Side-chain replacements in a nanobody directed at a DUF465 protein

The target is a DUF465 domain-containing protein from Betaproteobacteria: MSNKSHLFPEYRELINELKASDSDFLEIFKQHDELDQQIRNMEHGTERGAHIEIENMKKEKLLLKDALYASLRKASAN

The starting nanobody, numbered sequentially rather than by an antibody scheme, is: EVQLVESGGGLVQAGGSLRLSCAASGFNYGYSITTWYRQAPGKEREWVAAIVFGGVTEYADSVKGRFTISRDNSKNTVYLQMNSLKPEDTAVYYCNVRKIRRGGGSEDYWGQGTQVTVSS

The predicted pose of the binder on its target:
């Protein structure tokens, strides 16, 4: 199976460190993964009326990605 | 009991400002995603702005630069500051809180909405 998580490949090692050491980061990371899976599941089995719901969920996923990035930038600057 | 109560809506002239509040009781915002939506009569509900733990925000293009979402954890309240209001901002504004959980058991809470009317 291809690696579906290409989130910030340039930060791979730092992501692993923060997942182990920063409980806030870990929680947001888990939510991002779960939301990503929920979106994929809906697109696979989505009924016609769910397109707008999926679109809004993708905006939530972007928000979580931006939160992860903010943490990565902060950690990489220290 | 979990409740979200929106307030701060009203009638305002174009160019004016309003601040909406979404006060939570029965839970703390924590890591949840809080989103403001709006719905005008006969239109689909529109995503407006969202905030998550750490103060990170996102905005719809139609409101970027005019609206600011913020969170005050001490008051357990999320705000939407709306400036430079336009008639097309007229809608019922809803606060949504989601906590994403594994297995599709996401917690999803809605307020009853607050009316914003912008006169031309």
């Amino acid at each position: 199976m291809s690696n579906k998580s290409h989130l910030f490949p340039e930060y791979r090692e730092l992501i692993n460190e923060l997942k182990a050491s920063d409980s806030d980061f870990l929680e947001i990371f888990k939510q991002h993964d779960e939301l990503d899976q929920q979106i994929r599941n809906m697109e696979h089995g989505t009924e016609r009326g769910a397109h707008i719901e999926i679109e809004n969920m993708k905006k939530e996923k972007l928000l979580l990605k931006d939160a992860l990035y903010a943490s990565l930038r902060k950690a990489s600057a220290n | 009991e979990v409740q979200l109560v929106e307030s701060g809506g009203g009638l305002v002239q174009a160019g004016g400002s309003l601040r909406l509040s979404c006060a939570a009781s029965g839970f703390n915002y924590g890591y949840s995603i809080t989103t403001w939506y709006r719905q005008a009569p006969g239109k689909e509900r529109e995503w407006v702005a969202a905030i998550v733990f750490g103060g990170v925000t996102e905005y719809a293009d139609s409101v970027k630069g005019r609206f600011t979402i913020s969170r005050d954890n001490s008051k357990n309240t999320v705000y939407l500051q709306m400036n430079s209001l336009k008639p097309e901002d007229t809608a019922v504004y809803y606060c949504n809180v989601r906590k994403i959980r594994r297995g599709g058991g996401s917690e999803d809470y809605w307020g009853q909405g607050t009316q914003v009317t912008v006169s031309s």

All structures and binding outcomes here are predictions, with no measurements behind them.

The first candidate carries S32D and E58G, and the modelled interface improves. In the binder's CDR2, Glu58 rests against target Leu62 and Leu63 but lies near the negatively charged target Asp66. Glycine gives up most of that contact, and relief of charge repulsion plausibly outweighs the loss. Residue 32 in CDR1 makes no stable contact in either form, though an indirect contribution is possible. This candidate becomes the baseline.

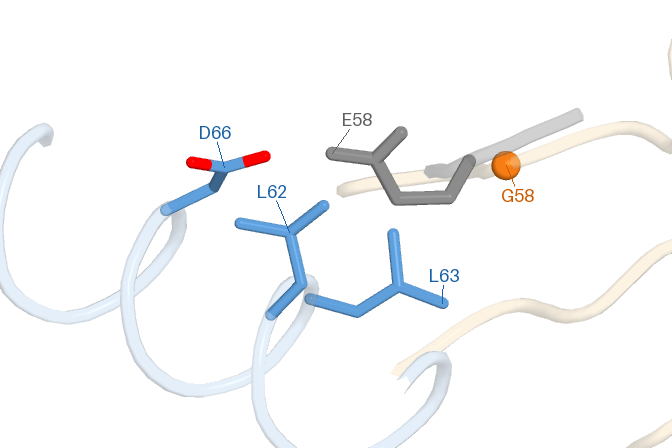
E58G beside target Leu62, Leu63 and Asp66, with the old side chain gray, the new orange and target residues blue. In every panel, a dashed line is a polar contact in that particular model; some don't hold up in repeat predictions, and the text doesn't count them.

With V56F, G58Y, G103K and G104R, computed binding goes down. The new CDR2 rings find partners, Phe56 at target Ala67 and Ala70 and Tyr58 at target Lys59, but binder Val52 loses target Leu64. In CDR3, Arg104 trades a backbone hydrogen bond to target Glu34 for a salt bridge to target Glu47. The new contacts apparently fail to repay the old, and the baseline stays.

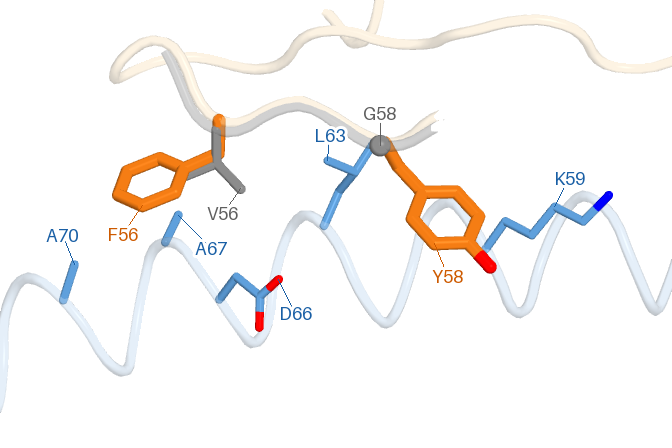
V56F and G58Y with target Lys59, Leu63, Asp66, Ala67 and Ala70.

Combining F53Y, G58A, R101G and S106I gives a poorer predicted binder. Tyr53 in CDR2 keeps the ring against target Asp24 and Ile28 and adds a hydrogen bond to Asp24, while binder Ile106 settles against target Gln38. Gly101 forfeits only glancing contacts, so the contacts do not explain the decline.

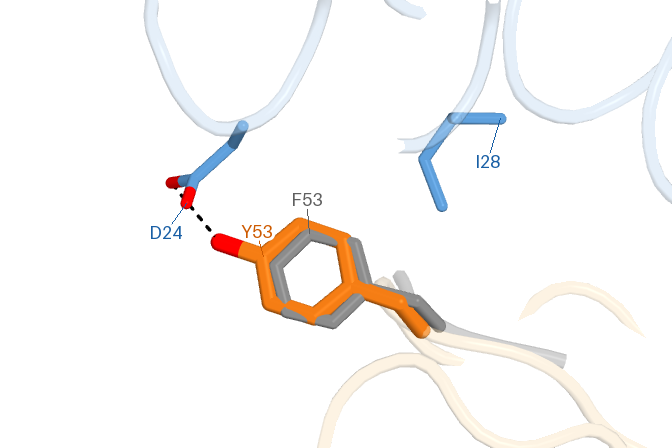
F53Y with target Asp24 and Ile28.

The replacements I33M, A50V, F53L and G104D sharply decrease predicted affinity. Binder Met33 retains target Glu60 and Leu64, but Asp104 loses the backbone hydrogen bond to target Glu34, and binder Ile100 separates from target Leu35. An acidic residue may be unwelcome near Glu34, although its effect is not isolated.

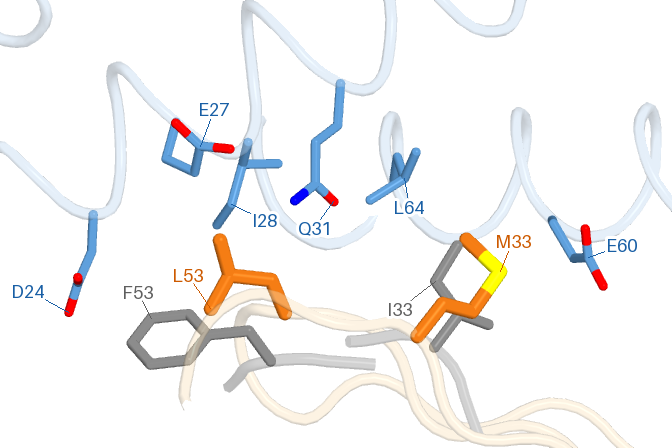
F53L and I33M with target Asp24, Glu27, Ile28, Gln31, Glu60 and Leu64.

With T34V, F53L, R101L and G105S, computed binding goes up. Binder Leu53 keeps the contacts of phenylalanine with target Asp24 and Ile28 and adds Glu27, and binder Gly103 gains a backbone hydrogen bond to target Glu34. These gains may offset binder Tyr31 leaving target Asp24 and binder Ile33 leaving target Leu64. The other replaced residues make little or no contact. F53L also appears in the preceding candidate, so its companions evidently matter. All four replacements enter the baseline.

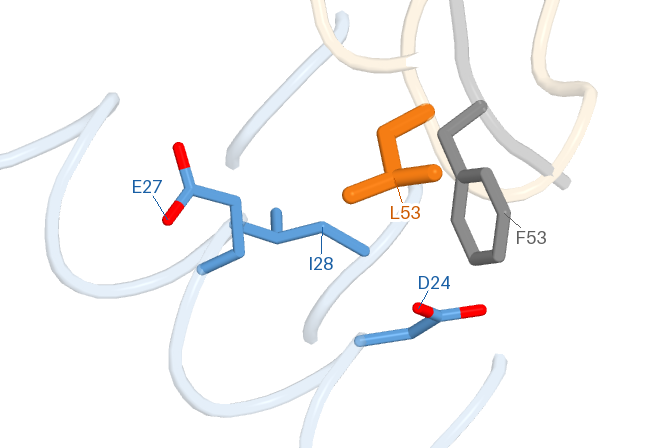
F53L with target Asp24, Glu27 and Ile28.

Introducing Y31F, A50P, V52T and I100K makes the modelled interface deteriorate severely. The binder can no longer be placed reliably, so only the old contacts offer clues. Binder Val52 lies against target Leu63 and Leu64, and binder Ile100 against target Gln31, Glu34 and Leu35. A hydroxyl or a charge probably suits these leucines poorly, and proline may distort the start of CDR2.

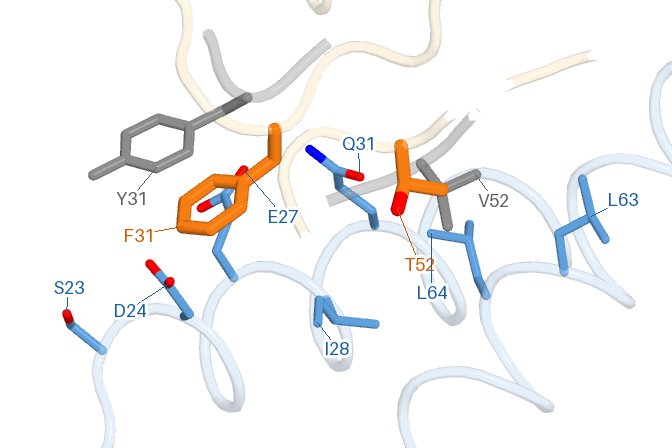
V52T and Y31F, overlaid on the baseline pose, with target Ser23, Asp24, Glu27, Ile28, Gln31, Leu63 and Leu64.

The CDR2 pair A50L and V56K is computed to be unfavorable. Leu50 reaches target Lys59, Glu60 and Leu63, and Lys56 keeps the partners of valine without forming a salt bridge to target Asp66. However, binder Trp47, Leu53 and Ile100 lose target Asn56, Asp24 and Leu35, respectively, suggesting that the added bulk shifts the wider interface.

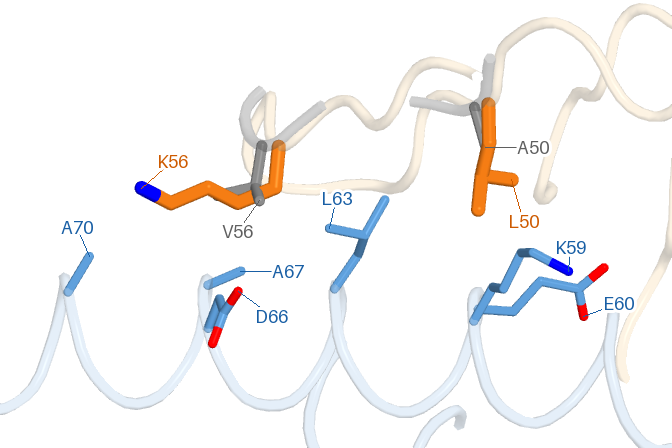
V56K and A50L with target Lys59, Glu60, Leu63, Asp66, Ala67 and Ala70.

Y31W together with G58L yields a much poorer predicted binder. Trp31 in CDR1 adds contact with target Asp24 and Glu27, and binder Leu58 with target Lys59 and Leu62. Meanwhile, binder Leu53 loses target Glu27 and Ile28, perhaps because the large indole competes for the same stretch of helix.

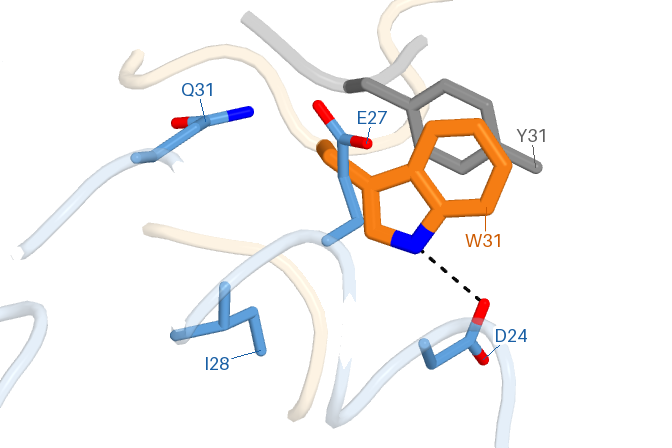
Y31W with target Asp24, Glu27, Ile28 and Gln31.

With G58E, L101F, S105G and S106T, predicted affinity decreases steeply. Binder Glu58 recovers its contact with target Leu62 and Leu63 but again brings like charge near target Asp66, consistent with the repulsion inferred earlier. In CDR3, Thr106 also lacks the hydrogen bond that serine makes to target Gln38, so the cost may be shared.

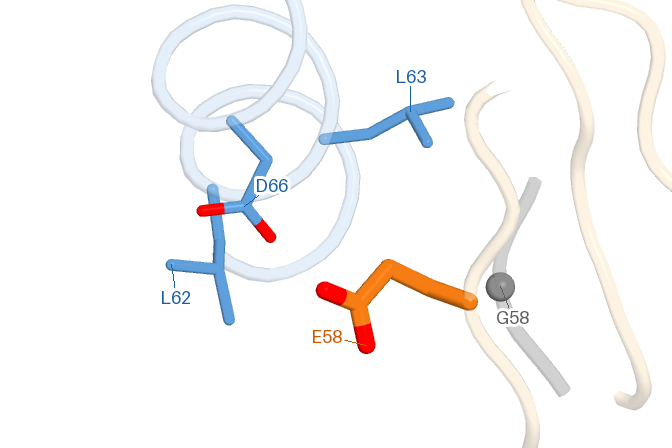
G58E with target Leu62, Leu63 and Asp66.

The set V52R, G104V, S105Y and S106Y is computed to be highly unfavorable. No dependable binding arrangement emerges. Arginine puts a long, charged chain where binder Val52 meets target Leu63 and Leu64. The bulkier CDR3 residues may also disrupt the hydrogen bonds from Gly104 and Ser106 to target Glu34 and Gln38.

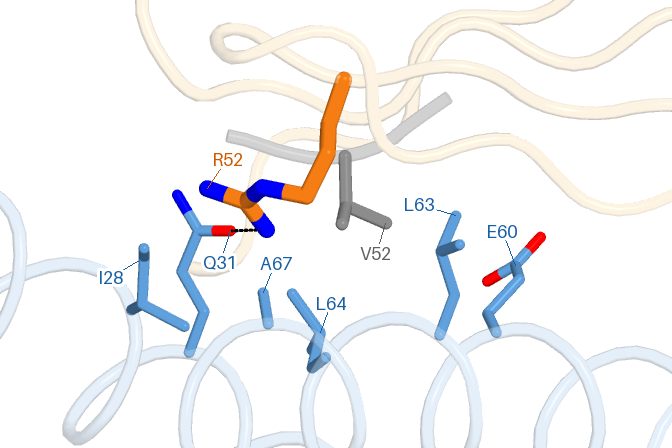
V52R with target Ile28, Gln31, Glu60, Leu63, Leu64 and Ala67.

When R98Y and S105E are introduced, computed binding goes down sharply. The binder's placement becomes uncertain. Tyrosine cannot reproduce the salt bridge between Arg98 in CDR3 and target Glu60, and Glu105 adds negative charge to a loop facing an acidic surface. Both plausibly weaken electrostatic attraction.

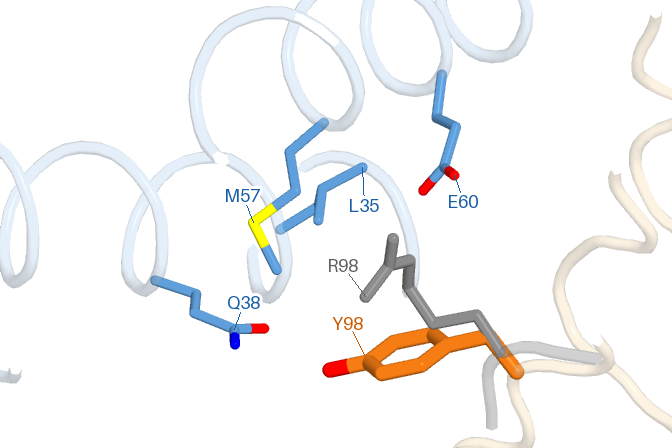
R98Y, overlaid on the baseline pose, with target Leu35, Gln38, Met57 and Glu60.

A candidate bearing T35Y, I100W, R102K and G103R is a far poorer predicted binder. Its geometry is too uncertain to assign contacts. Tryptophan may be too large for the site binder Ile100 occupies beside target Leu35, and Arg103 may disfavor the backbone shape that lets glycine bond to target Glu34.

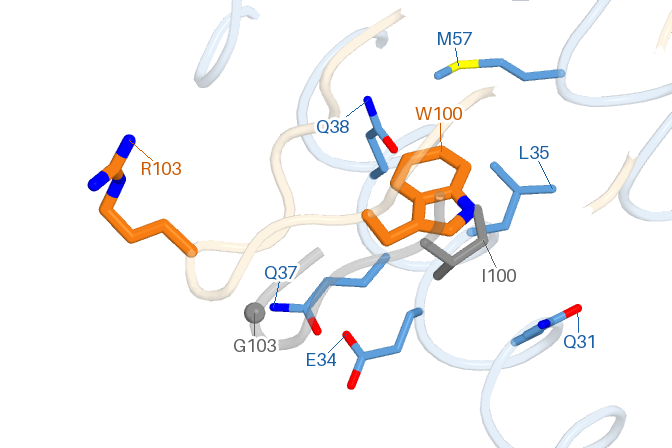
I100W and G103R, overlaid on the baseline pose, with target Gln31, Glu34, Leu35, Gln37, Gln38 and Met57.

Under Y31F, I100N, G103A and S105G, the modelled interface deteriorates greatly. Polar Asn100 keeps none of isoleucine's contacts, and binder positions 103 and 104 both lose their backbone hydrogen bonds to target Glu34. Binder Leu101 moves against target Gln31 and Glu34, and binder Phe31 gains target Glu27, apparently without compensating for the loosened CDR3.

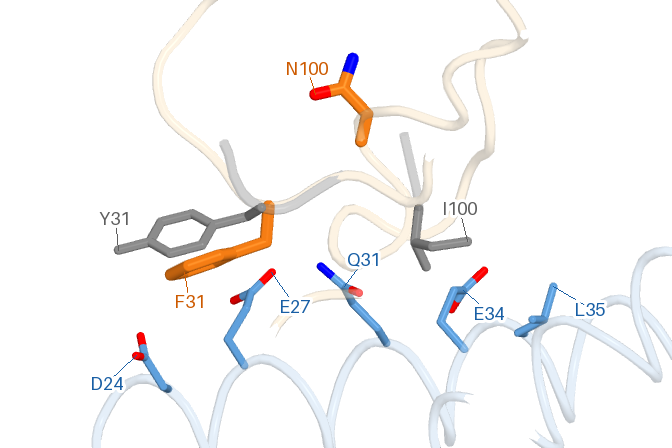
Y31F and I100N with target Asp24, Glu27, Gln31, Glu34 and Leu35.

Together, I33L, R102F, G103A and S106R produce a large decrease in predicted affinity. Binder Leu33 still meets target Glu60, and binder Arg106 still bonds to target Gln38. Ala103, however, again lacks the bond to target Glu34, and binder Ile100 loses target Leu35. Even a methyl group at 103 may disturb the loop, though its companions could contribute.

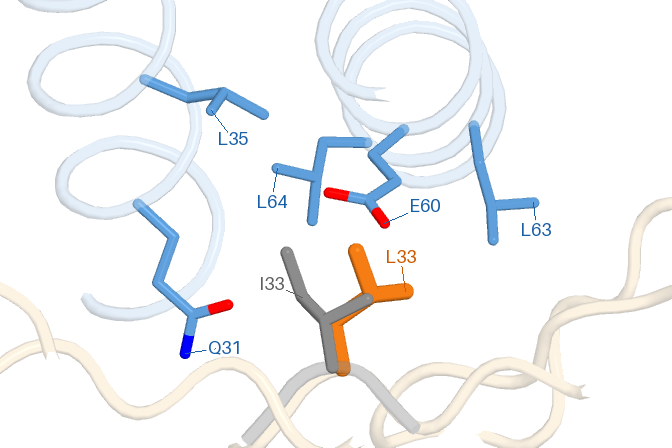
I33L with target Gln31, Leu35, Glu60, Leu63 and Leu64.

The combination V52A, L53S, I100L and G103V is computed to be strongly unfavorable. In CDR2, Ala52 only grazes target Leu63 and Leu64, and Ser53 retains just target Ile28. In CDR3, Leu100 loses target Glu34, while Val103 exchanges its backbone bond to that residue for contact with target Gln37. Both loops appear to fit less closely.

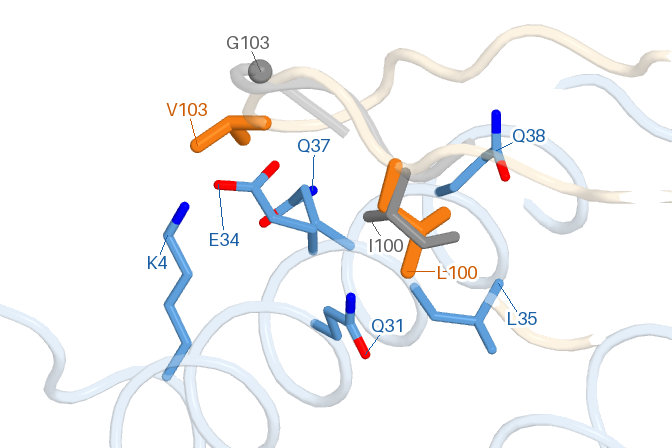
I100L and G103V with target Lys4, Gln31, Glu34, Leu35, Gln37 and Gln38.

With L53F, R98I, I100V and R102Y, computed binding goes down by a wide margin. Binder Ile98 cannot form the salt bridge to target Glu60, the shorter Val100 no longer reaches target Leu35, and Phe53 gives up target Glu27. These losses probably outweigh gains such as binder Tyr102 resting on target Lys30.

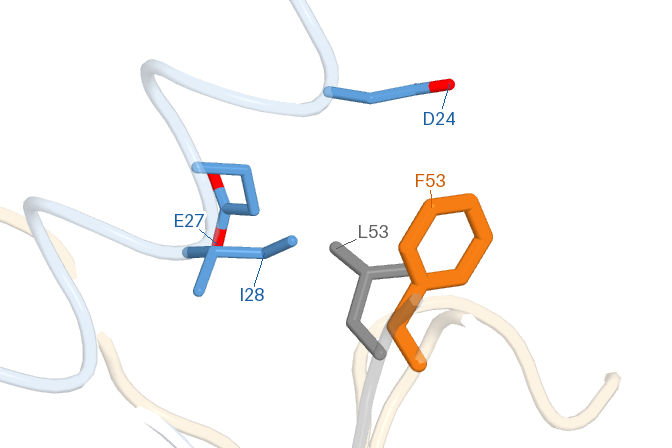
L53F with target Asp24, Glu27 and Ile28.

Combining G30R, Y31L, R102S and E107I gives a better predicted binder. Gly30 in CDR1 has no lasting contact, whereas Arg30 forms a salt bridge with target Asp24. Binder Leu31 preserves the hydrogen bond to target Gln31, which uses the backbone and needs no aromatic ring. Binder positions 102 and 107 remain marginal, so the salt bridge is the likeliest explanation, although it is not tested alone. This candidate becomes the baseline.

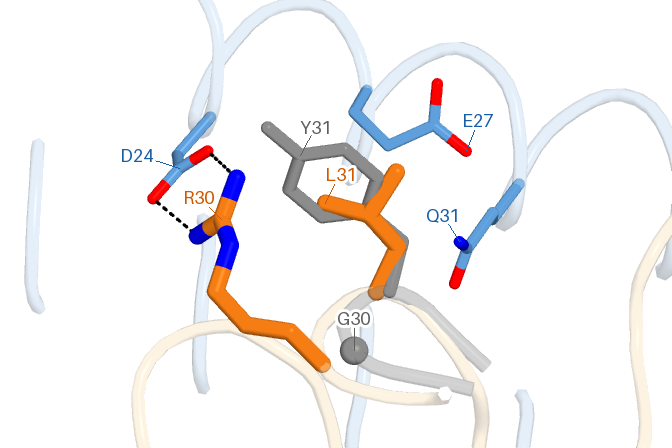
Y31L and G30R with target Asp24, Glu27 and Gln31.

With R30Y, V56M, G58M and S105Q, the modelled interface deteriorates sharply. Binder Tyr30 merely brushes target Asp24, and losing the salt bridge is a probable cause. In CDR2, Met56 loses target Leu63, while Met58 spreads over target Lys59, Leu62 and Leu63 without rescuing the candidate.

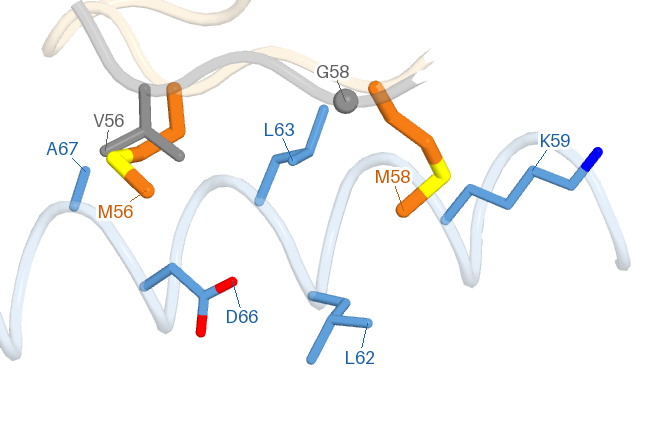
V56M and G58M with target Lys59, Leu62, Leu63, Asp66 and Ala67.

The best design overall carries G30R, Y31L, S32D, T34V, F53L, E58G, R101L, R102S, G105S and E107I. It is a far better predicted binder than the starting nanobody, and its interface is modelled with confidence.

Its sequence is: EVQLVESGGGLVQAGGSLRLSCAASGFNYRLDIVTWYRQAPGKEREWVAAIVLGGVTGYADSVKGRFTISRDNSKNTVYLQMNSLKPEDTAVYYCNVRKILSGGSSIDYWGQGTQVTVSS

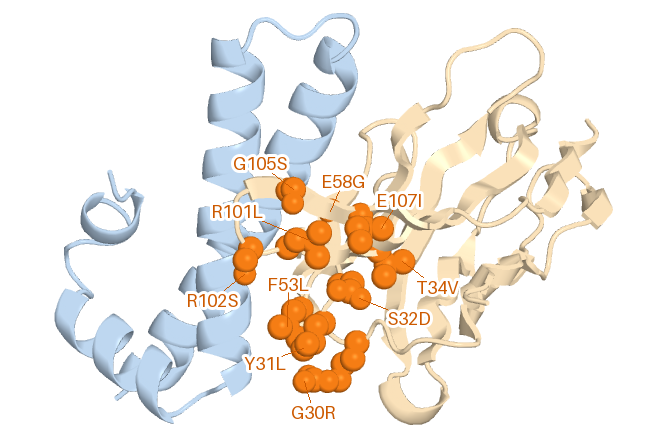
The final complex, with the target pale blue, the binder pale orange and side chains that differ from the start as orange spheres.

Against this helical, largely acidic surface, the predictions favor positive charge with a specific partner: binder Arg30 with target Asp24, and binder Arg98 with target Glu60. They also favor moderately sized aliphatic side chains, with binder Val52 on target Leu63 and Leu64, Leu53 by target Ile28, Val56 by target Ala67 and Ile100 on target Leu35. Binder Ile33 and framework Trp47 supply further contact. CDR3 fares best with glycines at 103 and 104, whose backbones bond to target Glu34, and with Ser106 bonding to target Gln38.

The predictions disfavor an acid at binder position 58 near target Asp66, polar or differently sized residues at 52 and 100, and added bulk at 50, 58, 103 or 104, even where it creates new contacts. Because the replacements come in groups, each of these preferences remains an inference.